Nanobody variants against a phage tail assembly protein

Target, a phage tail assembly protein: MSVFIIDEDVDLTPEELERISDTGDSLQITLSEPLIFTISKVDGDRTLEALTLPKKVKGKHLKAMDKAEGEMGKSYALLGKLAGIPSHAVEEMDGRDIVLCLEAMRPFLPKSRKTGPR

Starting nanobody, numbered sequentially along the chain: ELQLVESGGGLVQAGGSLTVSCAASGRLSDALITAWSRQAPGKERELVAGIYKRGRTYYADTVKGRFTISRDNAKNTLYLQMNSLKPEDTAMYYCAATTPSPESRFFSDEYWGQGTQVTVSG

In silico complex, binder last:
């Protein structure tokens, strides 16, 4: 049993918490500025003012990190897969928005116990 | 790898005070949360108090106003000051810390100490 209550343990300011909307199945995170990225030459650009991240993180999301290098690359790959956007779109995000997504999602991701009480 | 070692437990009379300490082998300022939990005989472990990386604190309702958590980053030591102790505070007190995983910033690693016994008589 975890010591920390996942839903109550995010370390976010009141201002940051106001940018997170809990839709039940997902968190919707309002970005500090619109995210614009190219889909393709034919389909053009897409603009997002918020990301939607599923609370149920599945193996397919975690597997996205296998193709990436380093801590940052793996984090971007995971975030992109969770949000349903390509990794190059995540690279265009404001860094503070990336951090907010990381902190908001932390309660829904696995924790590894490295030492334990006996 | 973070090692946590609690100390300062002992026998104390009801109404008394006691401070328990937790020495860490690494920077506690890098932890997402550091906390004290306790487990009384025959009961489930419960979170007593925590301090987050940005300084926000948490206290269980049963200890609010009596216990104070603090962190000395220069000494890499977490403290729990316990005042107005009651017999029901008798438990093994464990230090715990959660740090970001080197694998991904989304993941975290959880570390625990071995515990220090606090016994409140009366």
């Amino acid at each position: 049993m975890s010591v920390f209550i996942i839903d109550e343990d995010v370390d976010l300011t009141p201002e940051e918490l106001e940018r997170i909307s809990d839709t039940g199945d997902s968190l919707q995170i309002t970005l500090s500025e619109p995210l614009i990225f190219t889909i393709s030459k034919v389909d053009g650009d897409r603009t997002l003012e918020a990301l939607t991240l599923p609370k149920k993180v599945k193996g397919k999301h975690l597997k996205a990190m296998d193709k990436a290098e380093g801590e940052m690359g793996k984090s971007y790959a995971l975030l992109g897969k969770l949000a349903g956007i390509p990794s190059h779109a995540v690279e265009e995000m404001d860094g503070r928005d990336i951090v907010l997504c990381l902190e908001a999602m932390r309660p829904f991701l696995p924790k590894s116990r490295k030492t334990g009480p006996r | 790898e973070l090692q946590l070692v609690e100390s300062g437990g002992g026998l104390v009379q009801a109404g008394g005070s006691l401070t328990v300490s937790c020495a860490a082998s690494g920077r506690l300022s890098d932890a997402l949360i550091t906390a004290w939990s306790r487990q009384a005989p025959g009961k489930e472990r419960e979170l007593v108090a925590g301090i987050y990386k940005r300084g926000r604190t948490y206290y269980a309702d049963t200890v609010k106003g009596r216990f104070t958590i603090s962190r000395d980053n220069a000494k890499n030591t977490l403290y729990l000051q316990m005042n107005s102790l009651k017999p029901e505070d008798t438990a093994m007190y464990y230090c715990a810390a959660t740090t970001p995983s080197p694998e991904s910033r989304f993941f975290s690693d959880e570390y625990w100490g071995q515990g220090t016994q606090v016994t409140v008589s009366g």

All structures and binding outcomes described here are computed predictions, and none comes from an experiment.

Round 1. The replacement Y111K, in the binder's CDR3, has a negative predicted effect. In the starting design, Tyr111 rests against target Lys114 and Thr115, whereas the variant cannot be placed on the target with confidence. Losing the ring and bringing a positive charge next to a target lysine may both contribute. The starting design remains the current lead.

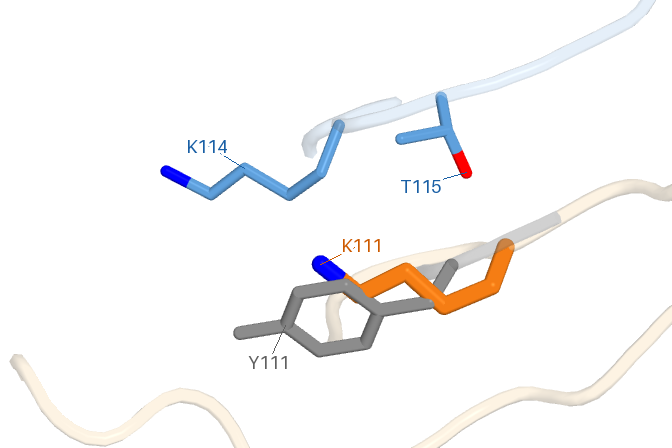
Y111K beside target Lys114 and Thr115, with the old side chain in gray, the new one in orange and target residues in blue. The close-ups each come from a single predicted structure, whose polar contacts are dashed; the text goes by what most predictions agree on, which may be fewer bonds.

Round 2. For S108E, also in CDR3, the predicted effect is neutral. Binder Ser108 forms a backbone-to-backbone hydrogen bond with target Ser112. Glutamate keeps that bond and adds packing and salt bridges with target Arg106 and Lys111. The extra contacts bring no clear benefit, perhaps because pairing these charges only repays the cost of drawing them out of water. The replacement is not kept.

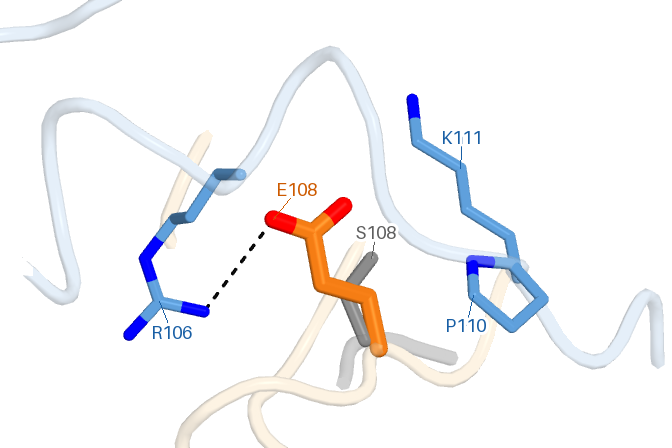
S108E with target Arg106, Pro110 and Lys111.

Round 3. K53L+R54W changes adjacent CDR2 residues, and its predicted effect is negative. Binder Lys53 only grazes target Asp11, but Arg54 lies against that residue, hydrogen-bonds to it through the backbone and forms a salt bridge with target Glu16. No reliable binding geometry emerges for the variant. Two hydrophobic side chains probably suit this acidic patch less well than two basic ones, although their separate effects are unknown. Both are dropped.

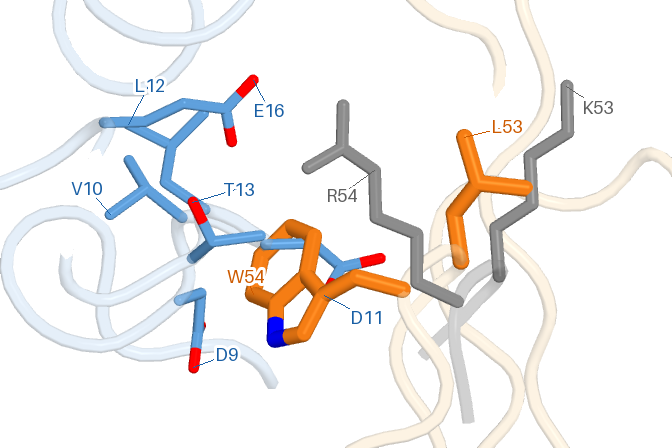
K53L+R54W laid onto the earlier design's pose, near target Asp9, Asp11 and Glu16.

Round 4. Y111F in CDR3 is neutral in its predicted effect. Phenylalanine lies against target Lys114 and Thr115 just as tyrosine does, so the hydroxyl group appears dispensable. Together with round 1, this suggests that the useful feature is the ring, which offers a flat surface to the aliphatic part of the target lysine. The current lead retains Tyr111.

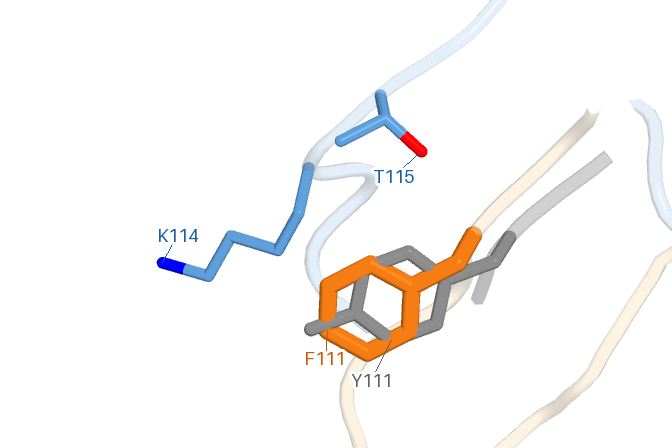
Y111F beside target Lys114 and Thr115.

Round 5. A negative predicted effect follows from Y52S+D109G, which spans CDR2 and CDR3. Binder Tyr52 hydrogen-bonds to the backbone of target Glu8 and contacts Asp11, while binder Asp109 sits against target Lys114. The variant's position on the target is uncertain. Serine may be too short to stand in for tyrosine, and glycine removes a negative charge and may loosen the loop, so either could be responsible. Neither is carried forward.

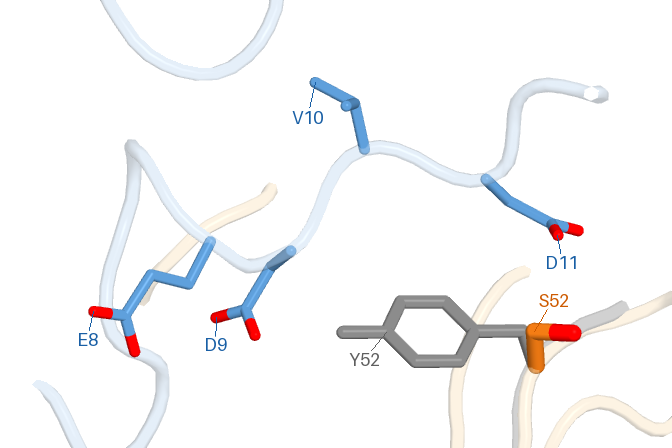
Y52S superimposed on the earlier design's pose, with target Glu8, Asp9, Val10 and Asp11.

Round 6. With Y111Q in CDR3, the predicted effect is negative. The tyrosine ring that meets target Lys114 and Thr115 gives way to a flexible polar side chain, and no dependable complex is obtained. Because glutamine is uncharged, repulsion alone is unlikely to explain round 1. A preference for an aromatic ring fits all three replacements at this position, and Tyr111 stays.

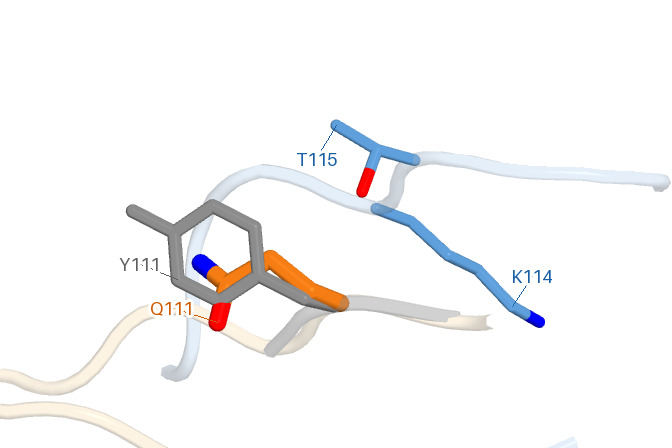
Y111Q next to target Lys114 and Thr115.

Round 7. I33A+T98L, in CDR1 and CDR3, has a positive predicted effect. Beforehand, binder Ile33 contacts target Phe4, which Thr98 scarcely reaches. Afterwards, Ala33 and Leu98 both meet target Phe4 and Ile6, and Leu98 also touches target Lys111. Shrinking one side chain while enlarging the other may give a better fit around the target's hydrophobic N-terminal segment, but neither replacement can be credited alone. This variant becomes the current lead.

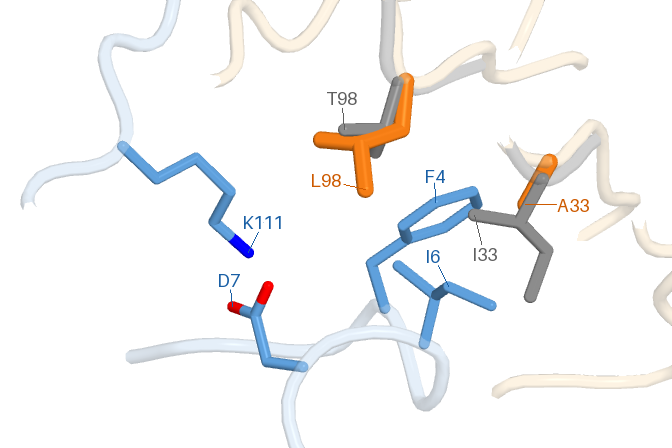
I33A+T98L with target Phe4, Ile6, Asp7 and Lys111.

Round 8. A33E+L98I alters the same two positions, and the predicted effect is positive. Both lose their packing against target Phe4 and Ile6: Glu33 has no consistent partner, and Ile98 only brushes target Lys111. Binder Ala35 and Ala96 also leave target Phe4, and binder Arg105 leaves target Leu102. In exchange, the backbones of binder Arg105 and Phe106 gain hydrogen bonds to target Glu71 and Arg106, respectively, and Phe106 reaches target Glu103. CDR3 may be settling differently, but the contacts do not clearly explain the gain. Both replacements enter the current lead.

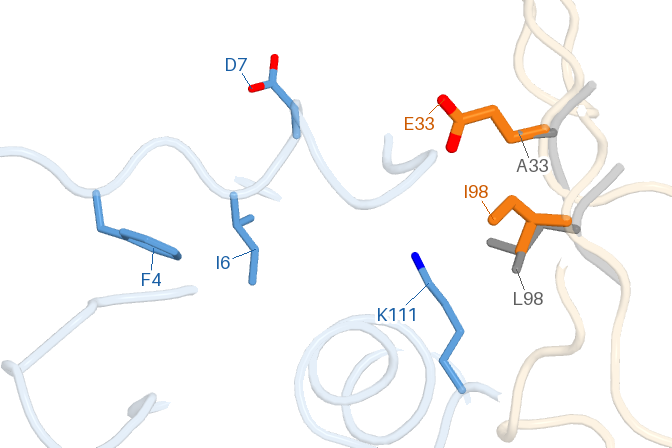
A33E+L98I with target Phe4, Ile6, Asp7 and Lys111.

Round 9. The predicted effect of D109Y in CDR3 is strongly negative. Binder Asp109 lies against target Lys114, within a basic stretch that includes Lys111 and Arg113, and the tyrosine variant has no well-defined placement. A small acidic residue plausibly complements this stretch better than a bulky neutral ring. Aspartate is retained.

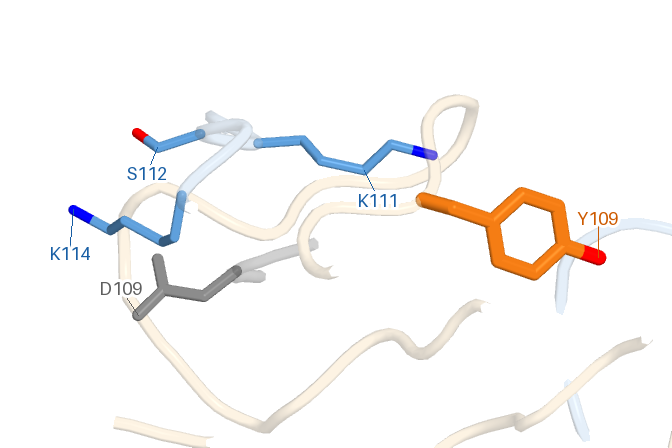
D109Y laid onto the earlier design's pose, beside target Lys111, Ser112 and Lys114.

Round 10. F106R, in the middle of CDR3, produces a large negative predicted effect. In the current lead, binder Phe106 rests on the helical target residues Leu102 and Glu103, and its backbone hydrogen-bonds to target Arg106. The variant cannot be positioned reliably. The likely cost is the loss of a hydrophobic ring against the helix, possibly compounded by repulsion from the target arginine. The replacement is discarded.

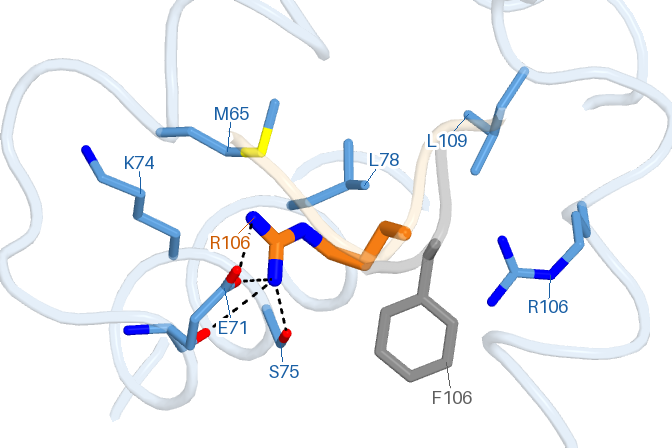
F106R among target Met65, Ser75, Leu78, Arg106 and Leu109.

Round 11. S104F, in the same loop, produces a large positive predicted effect. Binder Ser104 makes only marginal contact with target Met65 and Glu71. Phenylalanine fits against both and extends to target Lys74, Ser75 and Leu78, while the backbone of binder Glu103 gains a hydrogen bond to target Lys74. The ring appears to fill a partly hydrophobic site on the target helices that serine leaves open. The variant takes over as the current lead.

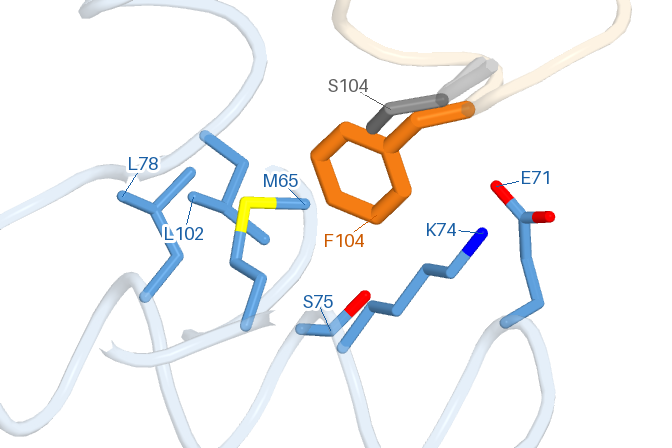
S104F among target Met65, Glu71, Lys74, Ser75 and Leu78.

Round 12. For F107M in CDR3, the predicted effect is negative. Binder Phe107 nestles against target Leu62, Met65, Leu109 and Pro110. Methionine keeps the backbone hydrogen bond to target Arg106 but no longer reaches Leu62 or Pro110. Also lost are binder Arg54's salt bridge to target Glu16, binder Ser108's backbone bond to target Pro110 and binder Glu110's packing with target Lys111. Hydrophobicity alone seems insufficient without the breadth and rigidity of a ring, and Phe107 stays.

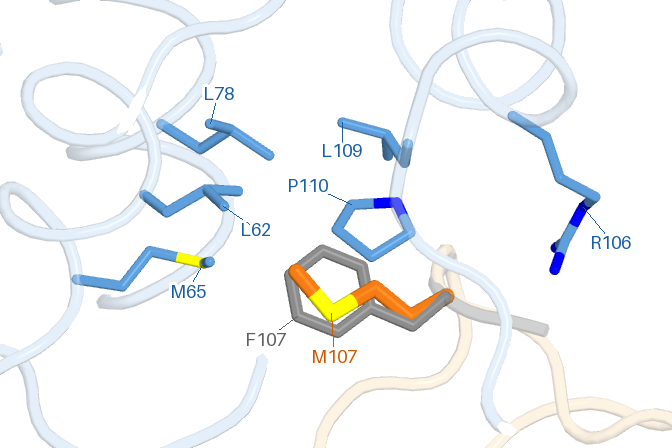
F107M with target Leu62, Met65, Leu109 and Pro110.

Round 13. The CDR3 pair F106D+E110W has a strongly negative predicted effect. Binder Phe106 now contacts target Val99, Leu102 and Glu103. Binder Glu110 lies against target Lys111, pairs its backbone with those of Ser112 and Lys114, and forms a salt bridge with Arg113. The variant yields no trustworthy arrangement. Aspartate puts a charge on a largely nonpolar surface, and tryptophan removes one from beside a basic segment; either may account for the decline. The current lead is unchanged.

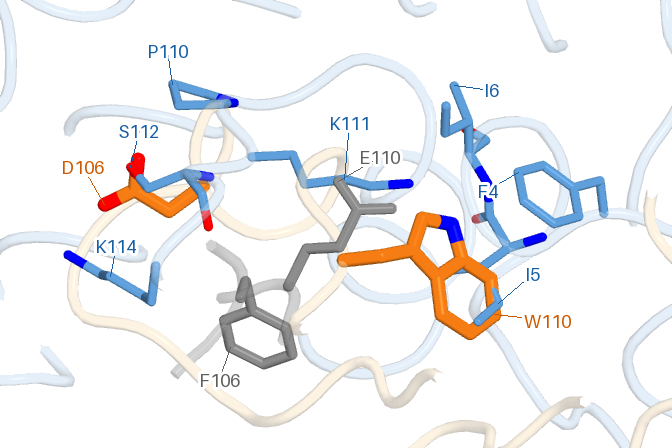
F106D+E110W superimposed on the earlier design's pose, with target Phe4, Lys111, Ser112 and Lys114.

Round 14. Y58F+F104L, in CDR2 and CDR3, is negative in its predicted effect. Binder Tyr58 only skims target Phe4 and Ile5, and Phe58 has no persistent contact. Leu104 keeps target Met65 and Lys74 but gives up Glu71, Ser75 and Leu78. Other contacts shift: binder Arg105 gains a salt bridge to target Glu71, for example, while the salt bridge to target Glu16 and the hydrogen bond to target Lys74 disappear. Poorer filling by leucine would agree with round 11, though Y58F may contribute. Neither is kept.

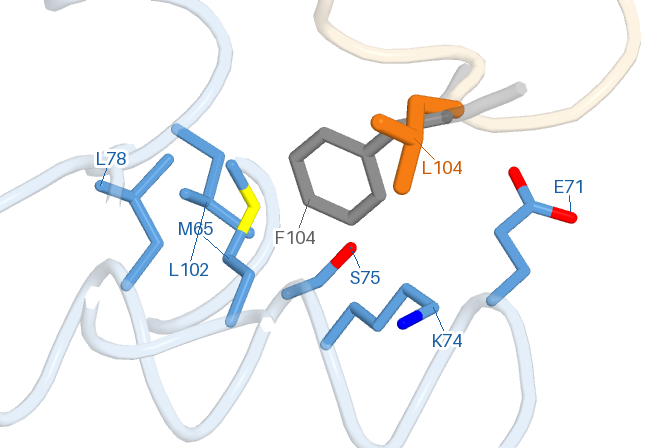
F104L among target Met65, Glu71, Lys74, Ser75 and Leu78.

Round 15. F106Y in CDR3 has essentially no predicted effect. Tyrosine preserves the contacts with target Leu102 and Glu103, though not the one with Val99. Set beside the arginine and aspartate variants, this suggests that the position favors an aromatic ring and can accommodate a hydroxyl group. The current lead keeps Phe106.

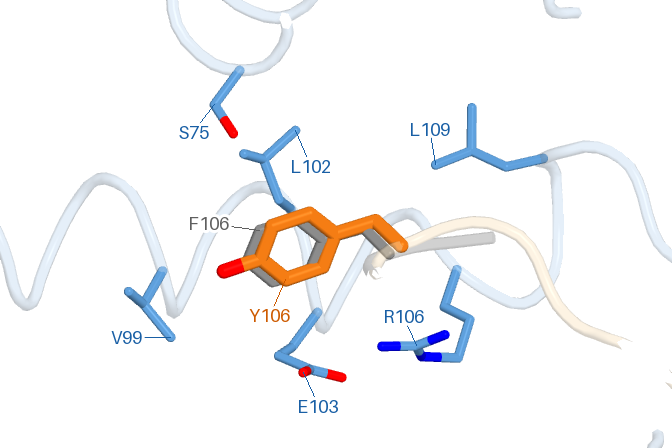
F106Y beside target Val99, Leu102, Glu103 and Arg106.

Round 16. The predicted effect of Y58L+P100I, in CDR2 and CDR3, is neutral. Binder position 58 trades light contact with target Phe4 and Ile5 for packing against Ile6, while position 100 stays at the fringe of target Arg106. Binder Tyr52 and Glu110 gain packing with target Ile6 and Arg113, respectively. Both replaced positions appear peripheral, although opposing effects could cancel. The pair is not adopted.

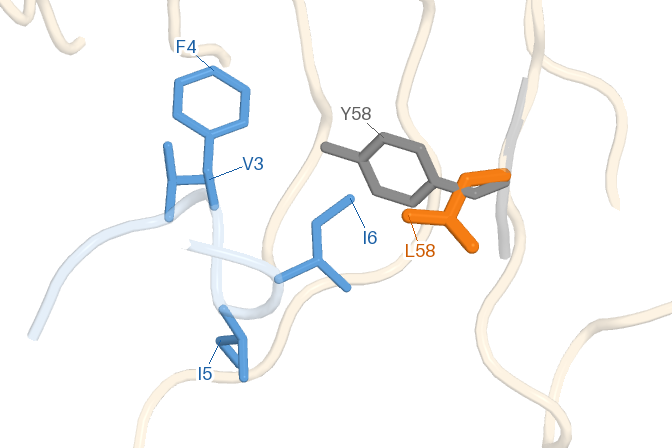
Y58L with target Val3, Phe4, Ile5 and Ile6.

Round 17. D109H+E110K, at adjacent CDR3 positions, gives a negative predicted effect. Binder His109 keeps the contact with target Lys114 and adds Ser112. Binder Lys110 preserves the backbone bonds to both residues but loses the salt bridge with target Arg113 and the packing with Lys111. In the binder framework, Leu47 loses target Val3, and Arg45 no longer sits near the like-charged target Arg113. With backbone pairing intact, poorer charge complementarity is a reasonable explanation, though the two replacements cannot be separated. Both are set aside.

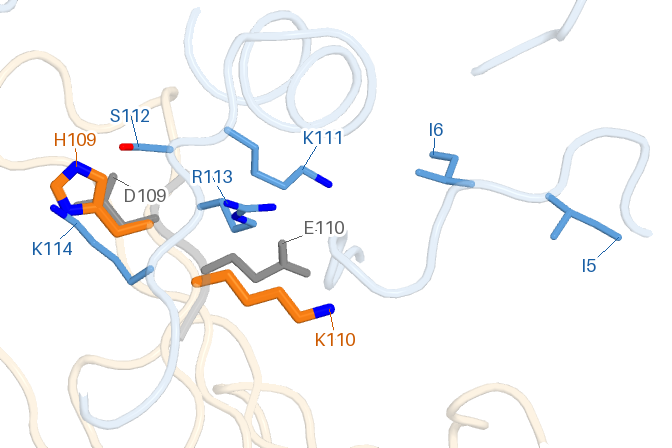
D109H+E110K with target Lys111, Ser112, Arg113 and Lys114.

The best design overall is the variant from round 11. It differs from the start by I33E+T98I+S104F and ranks far above it in predicted binding.

Final nanobody: ELQLVESGGGLVQAGGSLTVSCAASGRLSDALETAWSRQAPGKERELVAGIYKRGRTYYADTVKGRFTISRDNAKNTLYLQMNSLKPEDTAMYYCAAITPSPEFRFFSDEYWGQGTQVTVSG

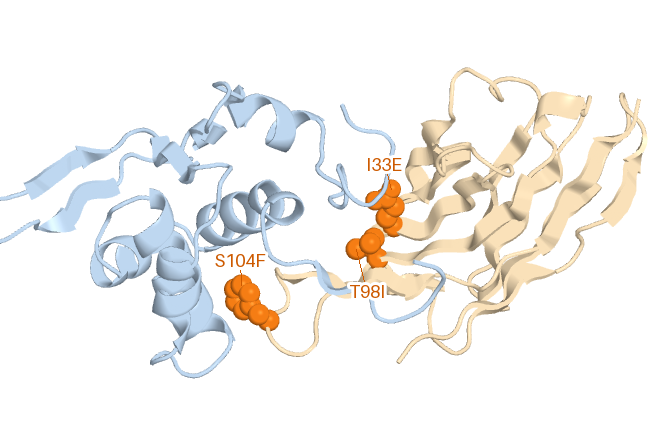
The whole final complex, with the target in pale blue, the binder in pale orange and the side chains that differ from the start as orange spheres.

Against this target, the predictions favor a binder whose CDR3 presents aromatic rings to the helices. Binder Phe104 covers the site around target Met65, Lys74 and Leu78, binder Phe106 lies along target Val99, Leu102 and Glu103, and binder Phe107 meets target Leu62, Met65, Leu109 and Pro110. Tyrosine serves about equally well at position 106. Variants with a charge there, serine or leucine at 104, or methionine at 107 rank lower.

Along the target's basic C-terminal segment, the predictions favor backbone pairing through binder positions 108 and 110, acidic side chains at 109 and 110, and tyrosine or phenylalanine at 111. Variants that remove those acids or that ring fare worse, while a further acid at 108 adds no clear advantage. Framework Trp112 also contacts this segment but is never varied.

Near the target's N-terminus, the predictions support keeping binder Tyr52 and the basic pair Lys53 and Arg54 by target Asp11, with Arg54 also reaching target Glu16, and they favor Glu33 together with Ile98 in the binder. These preferences, like that for Glu110, rest on combined replacements and are less certain. Extra contacts alone are a poor guide to predicted binding, and the changes to avoid are those that strip rings from CDR3 or remove charges that complement the target.